# Fitting an antibody to the ribonuclease P protein of Halorhodospira

One arginine stands out at this site: it rises from a strand, and both chains of the starting antibody reach it. It belongs to the target, the protein component of ribonuclease P from Halorhodospira. All structures here are computed, and so is every verdict on whether a replacement strengthens, weakens or maintains binding.

Target sequence: MSADERFPRGARLLRRREFEGVLRAPEWRTANRYFRVSARQNQCGRPRLGLAVPKRVLRLAIQRHRVKRIIRESFRVRQGGLPDHDFVVGVRGAVAEADNATLFSALEELWAHARGRPCDGS

Starting antibody Fv: VH: EVQLVESGAEVKKPGSSVKVSCMASGGSFRGYEFSWVRQAPGQGLEWMGGINTGLGRANYAQKFQGRVTITADASTSTVYMELSSLRSEDTAVYYCARINWLVVGDNITSVIDVWGQGTTVTVSS VL: QSALTQPASLSGSPGQSITISCSGSSSKDIDWDEVSWYQQHPGKAPKLIIYDVDKRPSGVSDRLSGSKSGTTASLTISGLQAEDEADYYCSSEASDGGYVFGGGTKLTVL

Modelled complex:
Amino acid sequence: MSADERFPRGARLLRRREFEGVLRAPEWRTANRYFRVSARQNQCGRPRLGLAVPKRVLRLAIQRHRVKRIIRESFRVRQGGLPDHDFVVGVRGAVAEADNATLFSALEELWAHARGRPCDGS
Amino acid sequence: EVQLVESGAEVKKPGSSVKVSCMASGGSFRGYEFSWVRQAPGQGLEWMGGINTGLGRANYAQKFQGRVTITADASTSTVYMELSSLRSEDTAVYYCARINWLVVGDNITSVIDVWGQGTTVTVSS
Amino acid sequence: QSALTQPASLSGSPGQSITISCSGSSSKDIDWDEVSWYQQHPGKAPKLIIYDVDKRPSGVSDRLSGSKSGTTASLTISGLQAEDEADYYCSSEASDGGYVFGGGTKLTVL
Repeated sequence: MSADERFPRGARLLRRREFEGVLRAPEWRTANRYFRVSARQNQCGRPRLGLAVPKRVLRLAIQRHRVKRIIRESFRVRQGGLPDHDFVVGVRGAVAEADNATLFSALEELWAHARGRPCDGS
Repeated sequence: EVQLVESGAEVKKPGSSVKVSCMASGGSFRGYEFSWVRQAPGQGLEWMGGINTGLGRANYAQKFQGRVTITADASTSTVYMELSSLRSEDTAVYYCARINWLVVGDNITSVIDVWGQGTTVTVSS
Repeated sequence: QSALTQPASLSGSPGQSITISCSGSSSKDIDWDEVSWYQQHPGKAPKLIIYDVDKRPSGVSDRLSGSKSGTTASLTISGLQAEDEADYYCSSEASDGGYVFGGGTKLTVL
């Protein structure tokens, strides 16, 4: 596993105000059937990830753990190509009945879109 | 601040098509979702479909699948809805609407925060 | 037929409180925790008045409040005024990303 594929604590949005800041004032955002992504440039020198996987969408803890794991794993693998943004990934109701391959493909579509974004000045 | 300005009223014959435009001004367009909602005379609101302007992907209500096409042009900040094979029951006011994502706790909720003024489409022989 | 059921009409006197209901089944296509309400005056576009069940956008009177219980959402208007005479729609985002509207309630202030 390359250093770019590790997922340390520094790659996570741990504070509520950081999480809310991305959602309240995103510089860009996009969505597909399964996920929403809001993003904002950071001053941390790396991409970071926050998750919005509420009980209202996924009632069982095991469902939430599964989807969170898929999002984190997808981000971990792709983070070397992402801009230095804070990313908040939210789920839509369709995730509950989708298989893992579908969810990974949906996330890859969003990461590919994110790779086209310039850092700074935009 | 954001305003949605729709194209003018249309009178159409059965079997034809109509294309309504919706220009967003005074705010962000890219990455926002936009919906089309219609209202027949004396009736309620009916969601027809929407588009995410980031990916350019549209989704449609099952009732309209195959007859409606929603597109976006980021260079003019304009969303379009085209409805084909018009029937008399398609007589309605057609609203464009912007979807905003609001923060509630640790969740993101979607609302329609801005509506266009509506475009009257009349289908008569 | 809408999946969200509202009374077709209601009336109240100035100064009274009135509650508009919005109900349906526990359909997997409806997110009851994210119900919104829209107000539409005659000849005008709808306007967002309540989101996420009970939140008011900036500029919306505190006479308007929302609540829910089970698969029923409610909009309460206290201190009725003539300007409250309008059509009211509940709405929710469906699990597939589409939107559903209630059939609407015509509120008359007598």

HC and LC mark heavy-chain and light-chain residues, numbered sequentially along each chain. Each candidate is compared with the incumbent, the best design up to that point.

## CDR-H3 and CDR-H2

Problem: HC N100, in CDR-H3, hydrogen-bonds to target R29. What does HC N100I do?

Solution: The candidate is a far poorer predicted binder, with no reliable pose. Isoleucine's side chain cannot hydrogen-bond, and its branching may also disturb the loop.

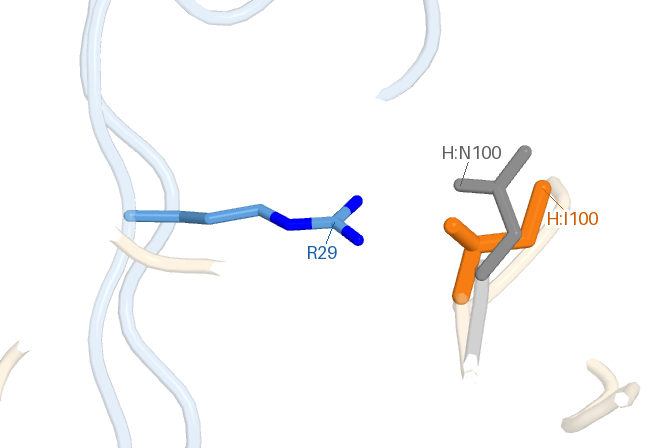
HC N100I is laid onto the earlier design's pose near target R29, with the old side chain gray, the new one orange and target residues blue. Dashes in these pictures mark polar contacts in a single prediction; only those that persist from model to model count as bonds in the text.

Problem: HC S110, also in CDR-H3, hydrogen-bonds to target R36. How does HC S110R fare?

Solution: It is a much poorer predicted binder and cannot be placed with confidence. A long, positive side chain probably crowds and repels the arginine that serine accommodates.

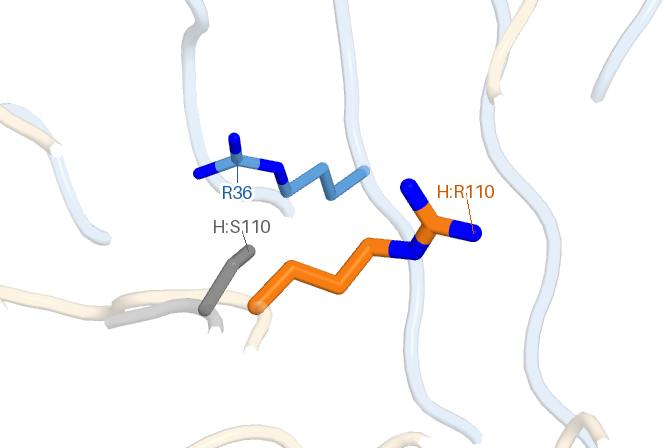
HC S110R is shown beside target R36.

Problem: HC I108 rests against target L23, R36 and A52, and makes a backbone hydrogen bond to R36. What follows from HC I108R?

Solution: This is a far poorer predicted binder, and its position on the target is uncertain. The replacement likely forces a charge into a largely nonpolar pocket next to another positive charge.

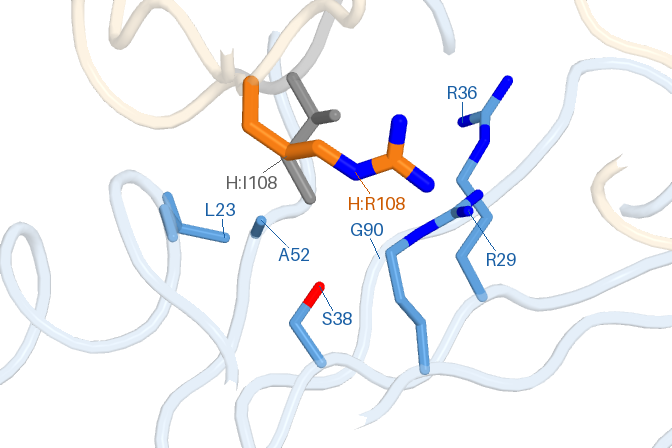
HC I108R is shown with target L23, R29, R36, S38, A52 and G90.

Problem: HC L55, in CDR-H2, lies against target N32, E109 and H113. Does its isomer, in HC L55I, make a difference?

Solution: The candidate is a much poorer predicted binder, with no trustworthy pose to explain why. Branching closer to the backbone may suit this loop badly. The starting design remains the incumbent.

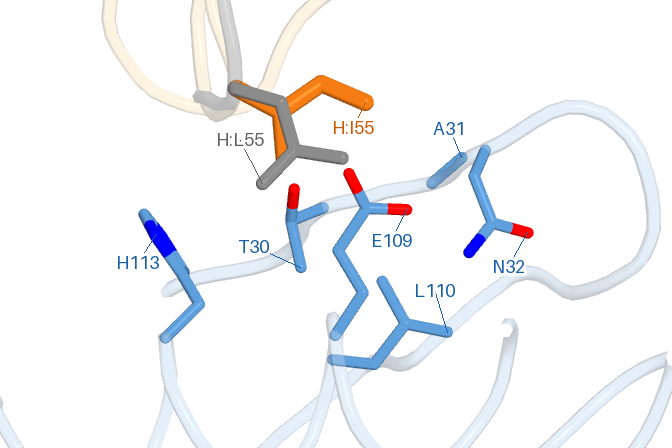
HC L55I is laid onto the earlier design's pose near target T30, A31, N32, E109, L110 and H113.

## CDR-H1 and the tip of CDR-H3

Problem: HC E33, in CDR-H1, forms a salt bridge with target R92. What happens when HC E33D shortens it?

Solution: The result is a far better predicted binder and becomes the incumbent. HC D33 gives up target R92 and only grazes target R29. Elsewhere, HC G31 gains a backbone hydrogen bond to target R29, HC W101 meets target L23, and HC V103 meets target E20, while HC N100 loses its bond to R29.

The aspartate's own contact hardly explains so large a gain; the shorter side chain may let the antibody settle differently. Evidently, the HC N100 hydrogen bond is dispensable in this pose.

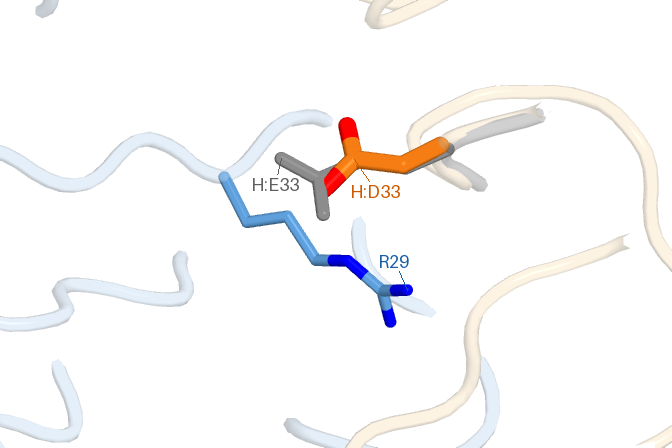
HC E33D is shown near target R29, with the old binder laid onto the new pose.

Problem: HC V103, in CDR-H3, touches target F19 and E20 and makes a backbone hydrogen bond to target R16. What is the effect of HC V103L?

Solution: A better predicted binder emerges, and the new incumbent carries HC E33D/V103L. Leucine keeps the backbone bond and nestles against target R16 and F19, though HC G31 loses its bond to target R29. The longer side chain plausibly covers the aromatic ring and the arginine's nonpolar stem more effectively.

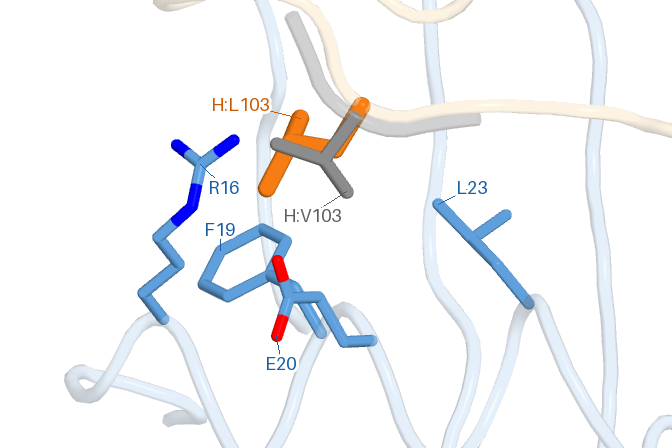
HC V103L is shown with target R16, F19, E20 and L23.

Problem: HC Y32, in CDR-H1, lies against target R24, P26 and R29 and hydrogen-bonds to the R24 backbone. What comes of removing its hydroxyl with HC Y32F?

Solution: The candidate is a comparable predicted binder, so the incumbent stays. The ring keeps its neighbours without the hydrogen bond, suggesting that the hydroxyl adds little while the packing remains.

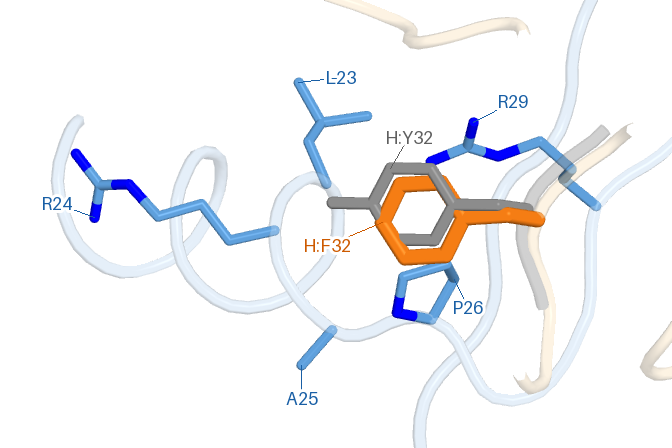
HC Y32F is shown with target L23, R24, A25, P26 and R29.

Problem: HC L103 contacts target R16 and F19, with a backbone hydrogen bond to R16. How does HC L103Q compare?

Solution: It is a poorer predicted binder and is set aside. Glutamine still touches target F19, but both it and HC G105 lose their backbone bonds to target R16. Also lost are HC R57's contact with target H113 and the salt bridge that HC D33 makes with target R29 in the incumbent.

A new backbone bond between HC D106 and target V53, and contact between HC I108 and target F19, do not compensate. A polar amide probably suits this helix face less well than leucine does.

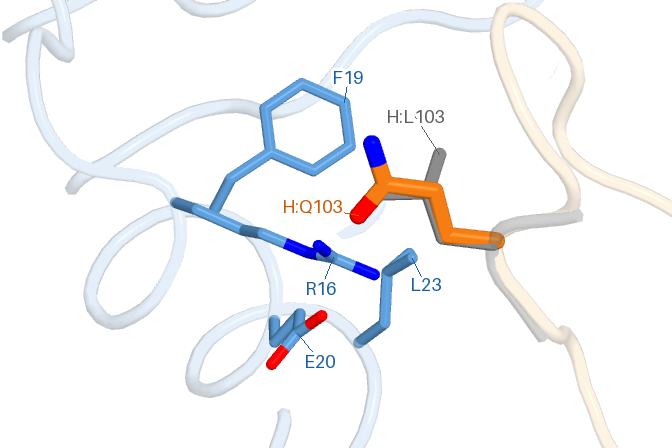
HC L103Q is shown with target R16, F19, E20 and L23.

## Facing target R36 and R16

Problem: LC E34, in CDR-L1, forms a salt bridge with target R36. What does LC E34D change?

Solution: It gives an equally good predicted binder, and the incumbent holds. Aspartate preserves the salt bridge, and HC I108 gains packing against target R36. Either acid seems able to reach this flexible arginine.

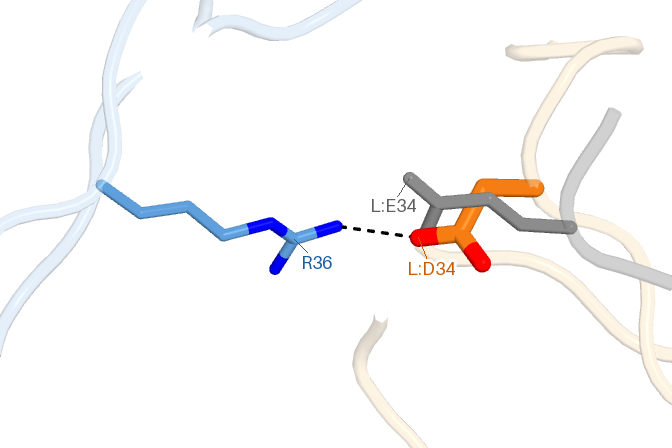
LC E34D is shown beside target R36.

Problem: HC G105, in CDR-H3, makes a backbone hydrogen bond to target R16. What happens with an acid here, in HC G105E?

Solution: The candidate is neither a better nor a poorer predicted binder and is not kept. Glutamate only brushes target R16, and the backbone bond disappears. Placing opposite charges near each other does not guarantee a salt bridge.

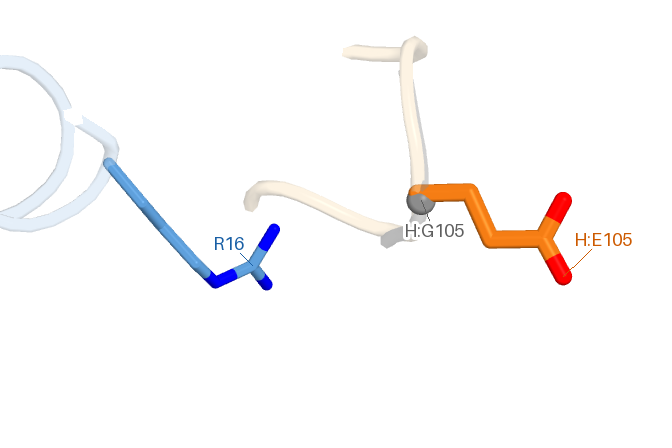
HC G105E is shown beside target R16.

## The pocket beside target L23

Problem: In the incumbent, HC I108 sits against target L23 and A52, with a backbone hydrogen bond to target R36. How does the aromatic replacement HC I108F perform?

Solution: It is a far poorer predicted binder. The ring touches target L23, R36, A52, V88, V89 and G90, and HC L103 gains contact with L23, but the backbone bond to R36 is gone. Phenylalanine may be too bulky for the loop to seat properly, so wider contact need not mean better fit.

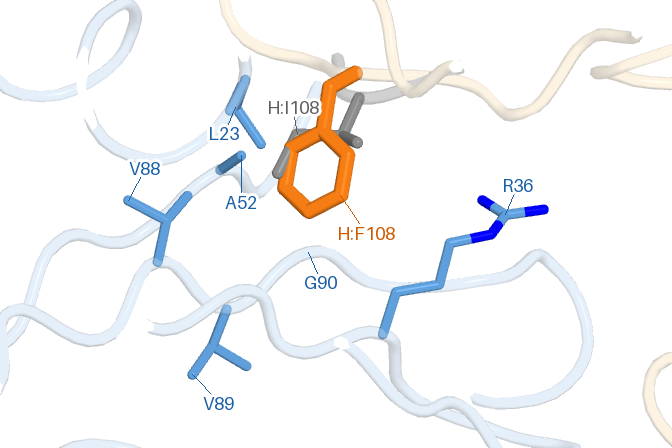
HC I108F is shown with target L23, R36, A52, V88, V89 and G90.

Problem: Starting from the same isoleucine and its contacts, what does the smaller side chain of HC I108V do?

Solution: This one is about as good a predicted binder as the incumbent, which stays. Valine touches target L23 and G90 and retains the backbone bond to target R36, while HC R30 gains a salt bridge with target E27. A compact, branched hydrocarbon appears sufficient for the pocket.

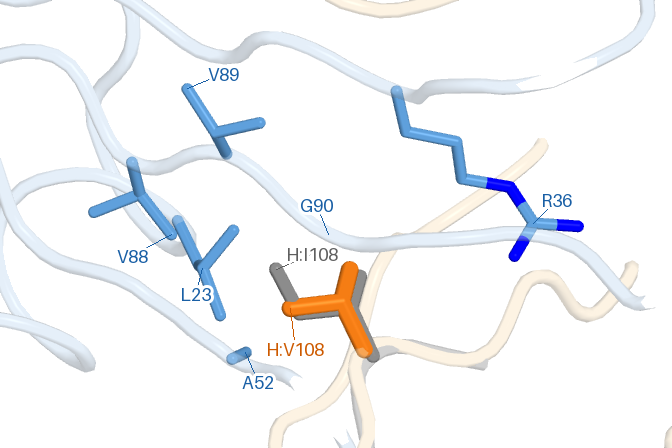
HC I108V is shown with target L23, R36, A52, V88, V89 and G90.

Problem: What if HC I108K puts lysine where isoleucine meets target L23, A52 and R36?

Solution: The candidate is a much poorer predicted binder, and no dependable pose emerges. As with arginine, the likely costs are excess length and a buried positive charge near target R36.

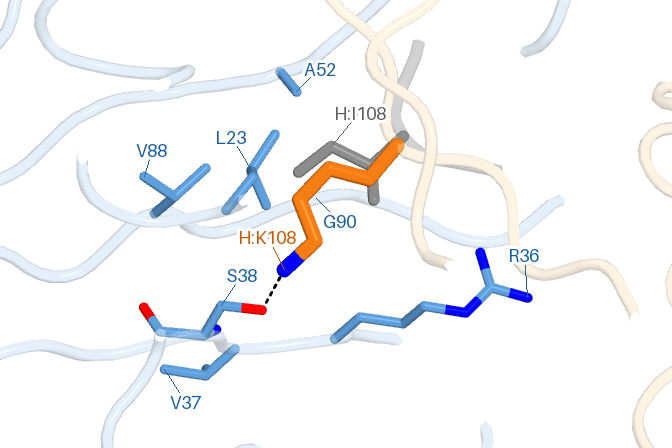
HC I108K is shown with target L23, R36, V37, S38, A52, V88 and G90.

## The rim around target P26

Problem: HC R30, in CDR-H1, only skims target P26 and E27. What does HC R30Y bring?

Solution: It yields a similar predicted binder and is not carried forward. Tyrosine leans on target E27, and HC D106 gains a backbone bond with target V53. This position seems peripheral enough to accept quite different side chains.

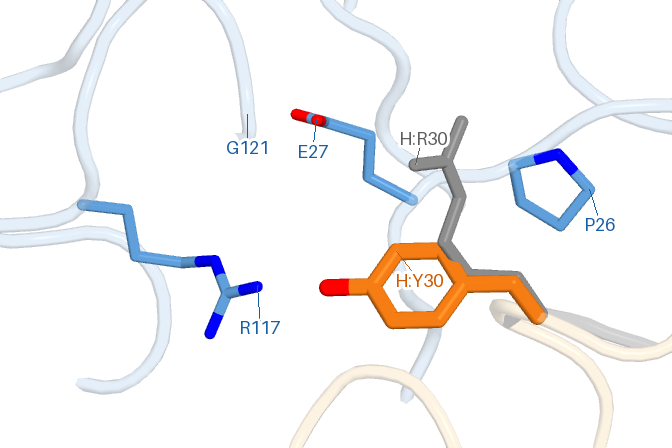
HC R30Y is shown with target P26, E27, R117 and G121.

Problem: HC Y32 offers ring contact to target R24, P26 and R29, plus a hydrogen bond to the R24 backbone. How does HC Y32Q fare?

Solution: As a predicted binder, it is about level with the incumbent, which remains. Glutamine keeps the hydrogen bond but gives up the packing. HC D106 and LC D52 gain backbone bonds to target V53 and R56, respectively, while HC R57 loses target H113 and HC G105 loses its bond to target R16. Together with HC Y32F, this suggests that either the ring or the hydrogen bond can be spared.

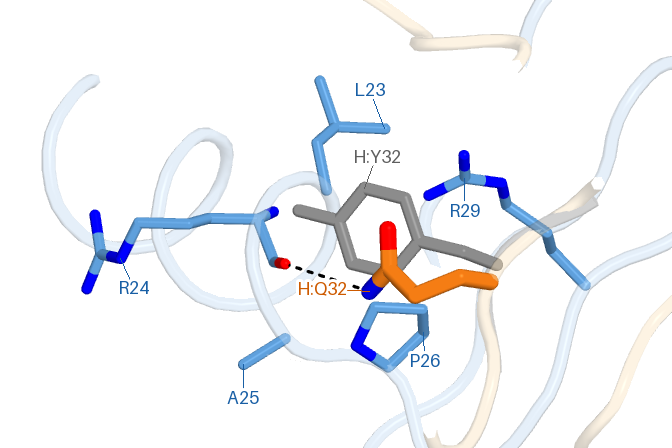
HC Y32Q is shown with target L23, R24, A25, P26 and R29.

## The whole interface

The best design overall carries HC E33D/V103L. It is a far better predicted binder than the start, and its interface is modelled with confidence.

Final sequence: VH: EVQLVESGAEVKKPGSSVKVSCMASGGSFRGYDFSWVRQAPGQGLEWMGGINTGLGRANYAQKFQGRVTITADASTSTVYMELSSLRSEDTAVYYCARINWLLVGDNITSVIDVWGQGTTVTVSS VL: QSALTQPASLSGSPGQSITISCSGSSSKDIDWDEVSWYQQHPGKAPKLIIYDVDKRPSGVSDRLSGSKSGTTASLTISGLQAEDEADYYCSSEASDGGYVFGGGTKLTVL

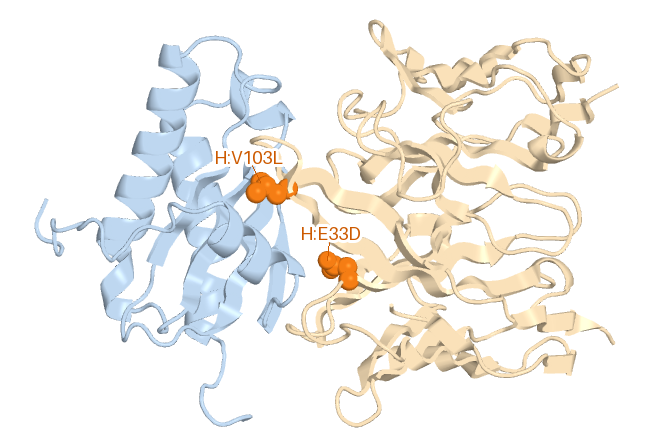
The final complex shows the target in pale blue and the binder in pale orange, with the side chains of HC E33D/V103L as orange spheres.

The predictions favor a nonpolar CDR-H3 core surrounded by acids that meet the target's arginines. In the core, HC W101 spreads over target L23, R29 to A31 and R36 to S38, although it was never varied. HC 108 suits isoleucine or valine, with its backbone bond to target R36 intact. At HC 103, leucine against target R16 and F19 is preferred to valine or glutamine.

Around the core, the predictions favor aspartate at HC 33, facing target R29, and either acid at LC 34, facing target R36. The untested LC D29, D52 and E93 add salt bridges to target R33, R56 and R36/R92, respectively. HC 30, 32 and 105 tolerate the replacements tried, without predicted gain.

The predictions disfavor phenylalanine or a positive charge at HC 108. They also favor keeping HC S110, N100 and L55, since arginine at the first and isoleucine at either of the others gave far poorer predicted binders in the starting design.